Side-chain requirements for a nanobody against branched-chain-amino-acid aminotransferase-like protein 2

The target is branched-chain-amino-acid aminotransferase-like protein 2, possibly represented here by a single domain. Its sequence is: MPALDPALYRDGVRLHLCGTRLAGQPQLAGIKHLNRLEQVLARAEWNDPAIAEGLLCDMHGNAVSATAANLFAVIDGVPVTPALERCGVAGVLRAELLEAFPRVAVRDLPLAECLAASELFLSSGVRGILPVQAVGDRVFVPGPVTRAMQAHWRGLGFPTEQA

The site comprises one face of a helix, a nearby helical arginine and the adjoining loops. The binder is a 119-residue nanobody, numbered sequentially like the target and not by an antibody scheme. Its starting sequence is: QVKLQESGGGLVQPGESLTLSCAVSVRLLNIIVMGWYRQAPGKQREMVASIESTGYLMYLDSVKGRFTVSRDNTKNTVKLQMNSLKPEDTAIYYCNAVPPTLLLLLVYWGQGTQVTVSS

Every structure and every change in binding described here is computed, and none is measured. Initially, the binder's CDR1 lies along the target helix from Arg147 to His152, its CDR2 reaches Arg154 and Arg10, and its CDR3 spans Pro144, Met149 and the loop bearing Phe101 and Arg103. All substitutions are in the binder. Each trial is compared with the reference, the best design so far.

When I32D, Y59F, L102I and L105W are introduced in the first trial, the predicted complex is weaker. The binder's Ile32 rests against target Ala148, Ala151 and His152, whereas aspartate finds no steady partner on this largely nonpolar patch. Trp105 extends to target Pro79 and Arg103, but the binder's Leu103 and Leu104 lose their hold on that arginine, including a backbone hydrogen bond. Either change could be responsible, while positions 59 and 102 are peripheral.

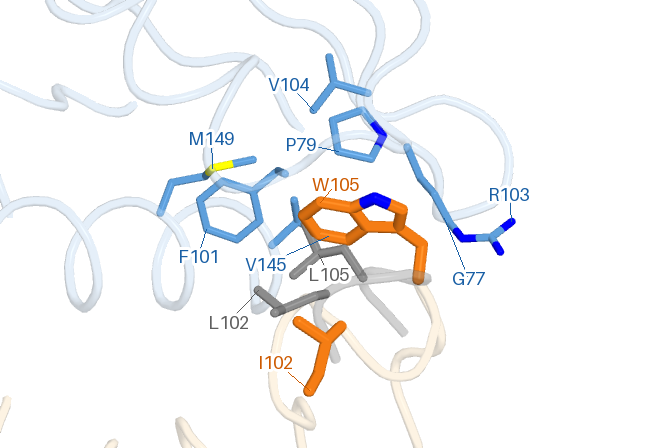
L105W and L102I near target Pro79, Phe101, Arg103 and Met149, with old side chains in gray, new ones in orange and target residues in blue. In every panel, a dashed line is a polar contact in that particular model; some don't hold up in repeat predictions, and the text doesn't count them.

The second trial examines V33Y alone, and the prediction is reduced binding. The binder's Val33 sits against target Arg147 and Ala148. Tyrosine exchanges Ala148 for Pro144, and the binder's Met47 loses Arg147, suggesting that the ring is too large to lie here without disturbing its neighbours.

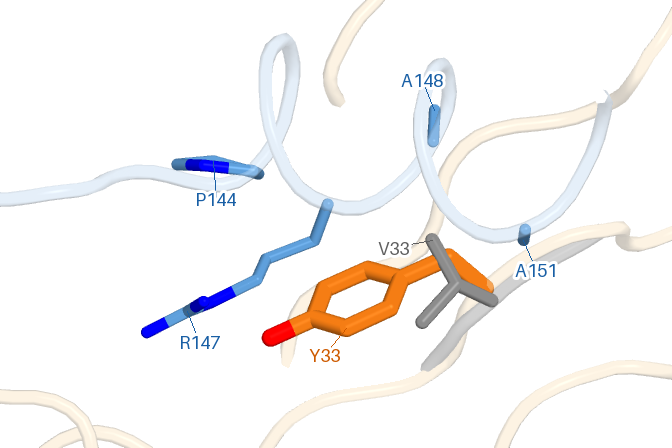
V33Y beside target Pro144, Arg147, Ala148 and Ala151.

With Y59N and L105F in place, the modelled binder underperforms the reference. Binder position 59 only grazes target Arg10 in either form. Phe105 abandons the leucine's partners, target Phe101 and Met149, for Pro79 and Arg103, and the backbone hydrogen bond to Arg103 disappears. A rigid ring may fit this hydrophobic spot less well than a branched chain.

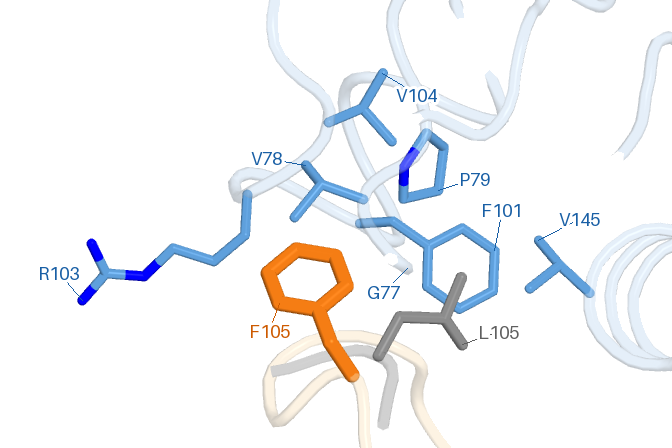
L105F near target Pro79, Phe101, Arg103 and Val145.

When N30R and L103G are introduced, the predicted complex is tighter, and this design becomes the reference. Binder position 30 has no steady contact before or after. Gly103 gives up the backbone hydrogen bond and merely brushes the target loop from Ala100 to Arg103. The contacts do not explain the gain, and neither substitution can be credited alone.

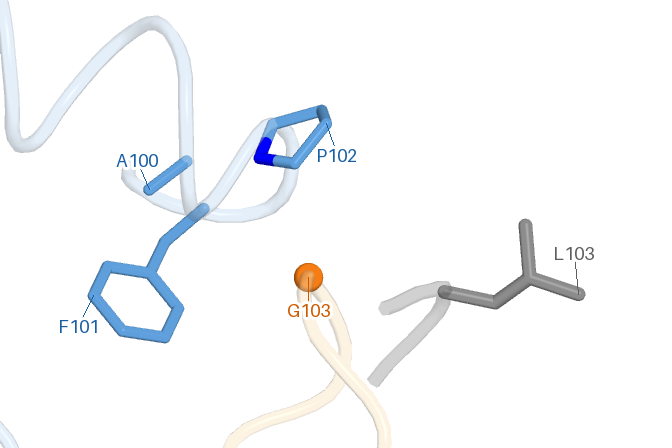
L103G near target Ala100, Phe101 and Pro102, with the old binder laid onto the new pose.

For P100S, the prediction is enhanced binding, and the serine is carried forward. Neither residue at this CDR3 position holds a contact with the target. The effect is presumably indirect, perhaps because removing the proline ring relaxes the binder's backbone.

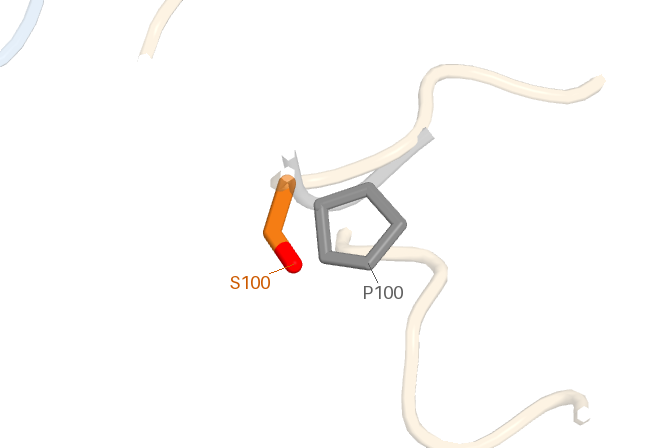
P100S, with no target residue close enough to be drawn.

With Y56D in place, the binder is expected to fall short of the reference. Its Tyr56 lies against target Arg154, and aspartate keeps that contact while adding a salt bridge. The ion pair apparently does not compensate for losing a broad aromatic surface, possibly because the binder's Glu52 already pairs with this arginine.

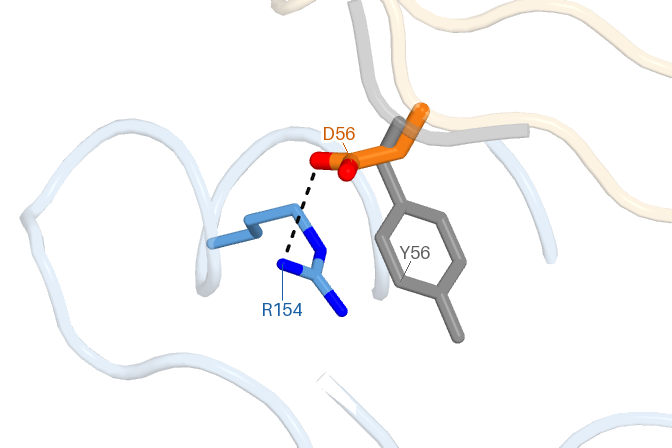
Y56D beside target Arg154.

When V33Y is combined with T54N, the computed complex is weaker. The binder's Asn54 only skims target Arg154 and Gly155. Tyr33 again trades target Ala148 for Pro144, and Met47 again loses target Arg147, while the binder's Asp61 parts from Arg10. The repetition supports crowding at position 33.

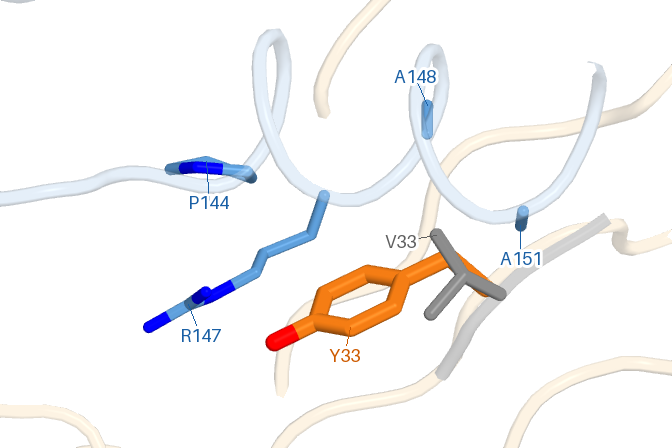
V33Y among target Pro144, Arg147, Ala148 and Ala151.

The next trial combines R30N, I32L, S100P and G103S, and the prediction is reduced binding. The binder's Leu32 keeps target Ala148 and Ala151 but loses His152, and Ser103 remains at the fringe of the target loop. Positions 30 and 100 revert to their starting residues, still without steady contacts. Undoing the favorable P100S could account for some of the loss.

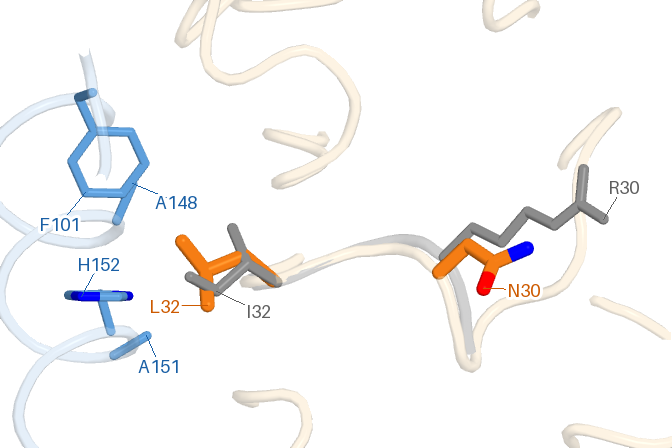
I32L and R30N near target Phe101, Ala148, Ala151 and His152.

With L102R and L105Y in place, the modelled binder does less well than the reference. Its Arg102 loses the leucine's faint contact with target Pro102. Tyr105 retains target Phe101 but exchanges Met149 for Pro79 and Val145. Like the other aromatic residues tried here, it reaches toward Pro79, which may indicate a poor fit in the space that leucine fills.

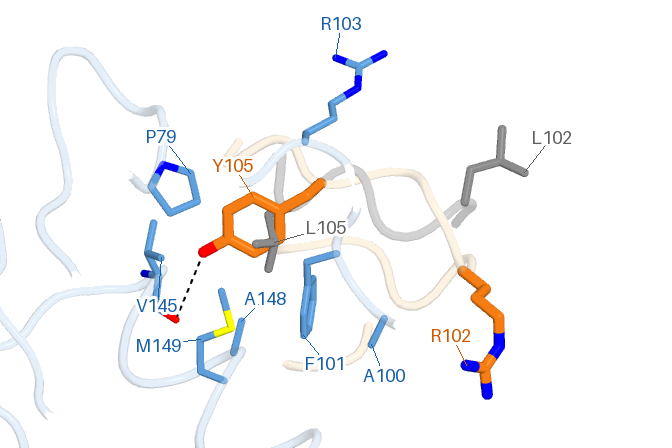
L105Y and L102R near target Pro79, Phe101, Val145 and Met149.

When E52P and G103R are introduced, the predicted complex is weaker. Proline removes the salt bridge between the binder's Glu52 and target Arg154 and scarcely reaches Ala151, while the binder's Ile32 loses Ala151 and His152. The new arginine settles against target Ala100 and Phe101, and binder Ser50 and Leu105 gain target Arg147 and Pro79, respectively. These additions seem not to offset the looser grip on the helix.

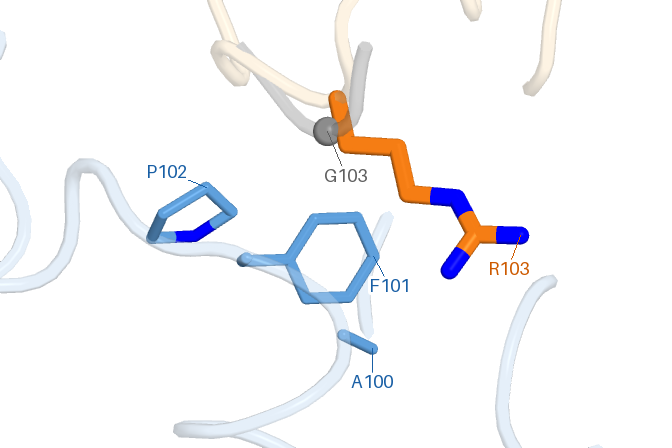
G103R beside target Ala100, Phe101 and Pro102.

For L102K, the prediction is essentially unchanged binding, so the reference stands. The binder's leucine only brushes target Pro102, and lysine makes no steady contact. This tolerance of a positive charge hints that L105Y was the costlier partner of L102R earlier.

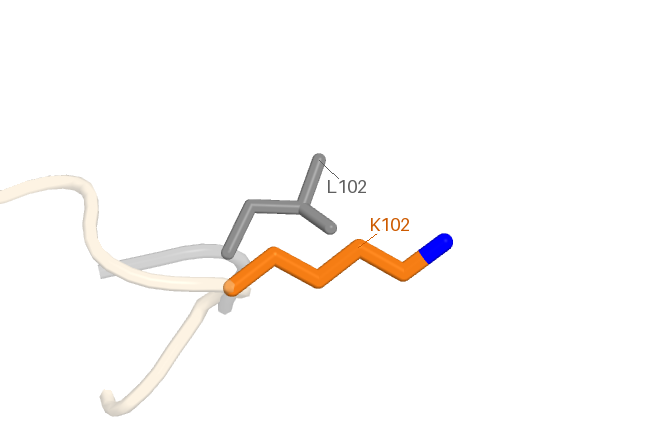
L102K, with no target residue near enough to be shown.

With Y56E, L102I, G103P and L104S in place, the binder is predicted to trail the reference. Its Glu56 touches target Arg154 without forming a salt bridge, and the three CDR3 residues make only glancing contacts with the target loop. Loss of the tyrosine ring is a plausible cause, as is stiffening of CDR3 by proline.

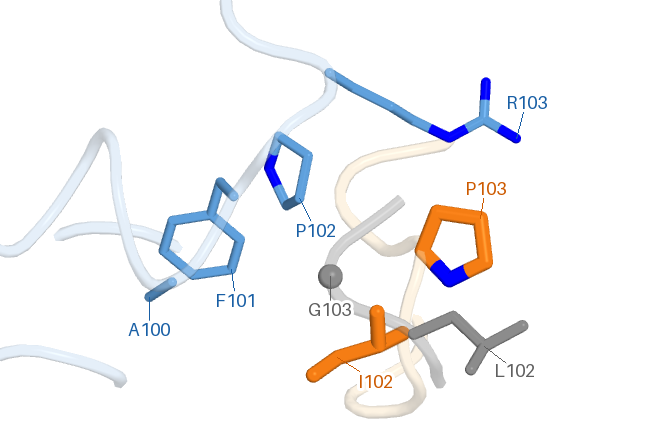
G103P and L102I near target Ala100, Phe101, Pro102 and Arg103.

When I32L, P99A, L104G and L106A are introduced, the predicted complex is tighter, and all four enter the reference. The binder's Leu32 holds target Ala148 and His152 but not Ala151, and the three smaller CDR3 residues have little or no contact. Their neighbours gain, however: binder Gly103 forms a backbone-to-backbone hydrogen bond with target Arg103, and Leu105 adds target Ala148. Binder Asn96 leaves target Pro144, and Lys64 no longer lies near the like charge of target Arg10. A less bulky, more flexible CDR3 may seat better, although no substitution is isolated.

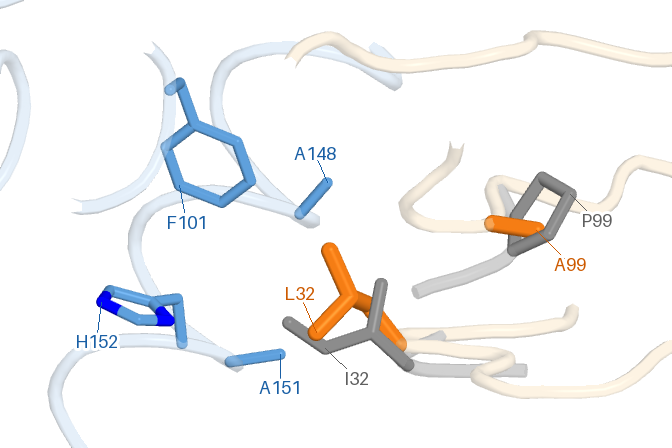
I32L and P99A near target Phe101, Ala148, Ala151 and His152.

For Y59N with S100N, the prediction is little change in binding, and neither is retained. Binder position 59 stays marginal. The binder's Asn100 makes firmer contact with target Phe101, but the new backbone hydrogen bond and the contact of Leu105 with target Ala148 vanish, so gain and loss may cancel.

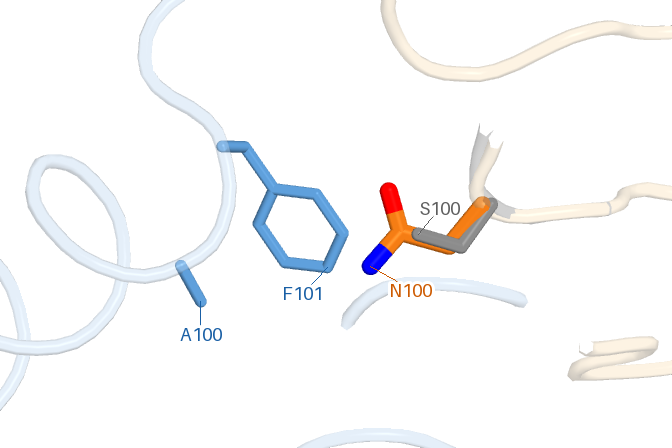
S100N beside target Ala100 and Phe101.

With Y59F in place, the modelled binder matches the reference, which is kept. Both rings only graze target Arg10, so the hydroxyl seems dispensable.

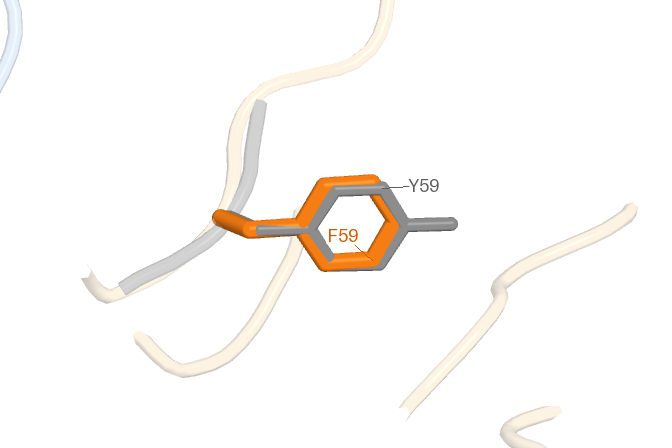
Y59F, with no target residue within drawing range.

When Y56L and V98P are introduced, the predicted complex is much weaker. The binder's Leu56 still meets target Arg154, and Pro98 keeps the valine's partners, target Pro144 and Ala148. Elsewhere, binder Leu32 loses target His152, and Met58 and Asp61 lose target Arg10, which Lys64 approaches again. Binder Tyr37 and Asn96 gain target Gly143 and Pro144. This suggests a shifted pose, caused by the missing ring, the backbone constraint of proline, or both.

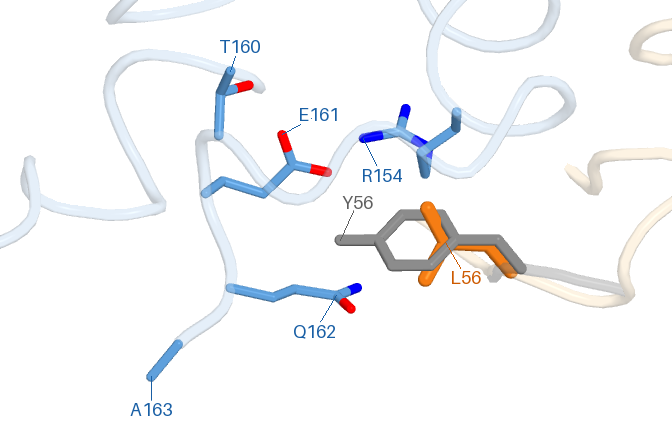
Y56L near target Arg154 and the segment from Thr160 to Ala163.

For E52D, L102V, G104R and L105D, the prediction is greatly reduced binding. The binder's Asp52 preserves the salt bridge to target Arg154, and positions 102 and 104 remain peripheral. Asp105, however, loses target Phe101, Ala148 and Met149. The backbone hydrogen bond also disappears, as do contacts with target His152 and Arg10, although binder Asn96 regains Pro144. Replacing a hydrophobic anchor with a charge is the likeliest cause.

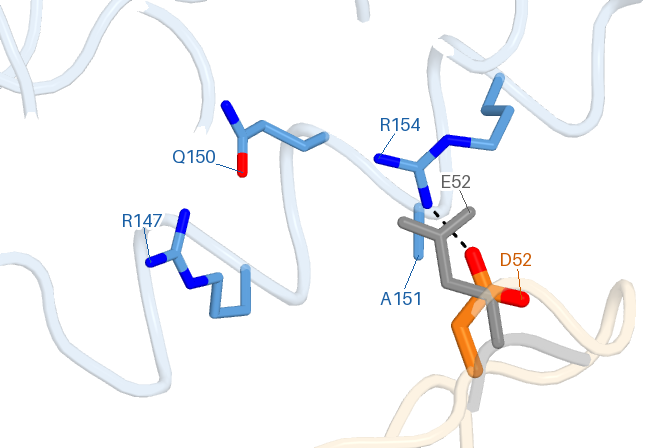
E52D near target Arg147, Gln150, Ala151 and Arg154.

The best design overall comes from the thirteenth trial and carries N30R, I32L, P99A, P100S, L103G, L104G and L106A. Its interface is modelled with confidence, and it is predicted to bind far better than the starting nanobody. Its sequence is: QVKLQESGGGLVQPGESLTLSCAVSVRLLRILVMGWYRQAPGKQREMVASIESTGYLMYLDSVKGRFTVSRDNTKNTVKLQMNSLKPEDTAIYYCNAVASTLGGLAVYWGQGTQVTVSS

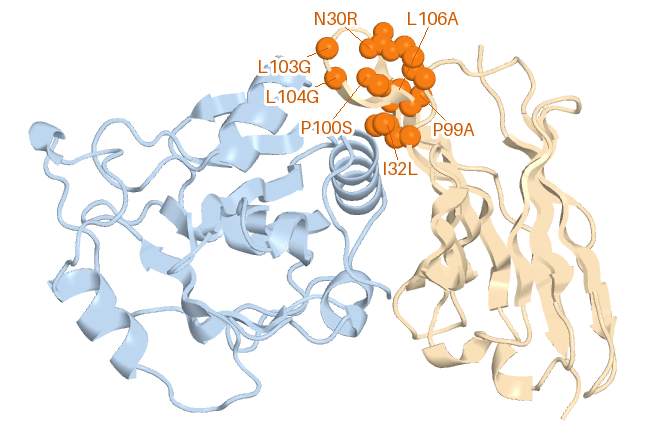
The final complex, with the target in pale blue, the binder in pale orange and side chains that differ from the start as orange spheres.

Against this target, the predictions favor aliphatic side chains along the helix: leucine or isoleucine at binder position 32 for target Ala148 and His152, valine at 33 for Arg147 and Ala148, and leucine at 105 for Phe101, Ala148 and Met149. The binder's Tyr37, Val98, Val107 and Trp109 surround target Pro144, while Met47, Met58 and Asp61 cover Arg147 and Arg10. Target Arg154 appears best served by an acid at binder position 52 and tyrosine at 56. In CDR3, the predictions favor serine at 100 and small residues around Leu105, with Gly103 bonding to the target backbone, whereas positions 59 and 102 appear tolerant. The clearest things to avoid are tyrosine at 33 and aspartate at 56. On the weaker evidence of combined substitutions, the predictions also disfavor aspartate at 32 or 105, aromatic residues at 105, and proline at 52, 98 or 103.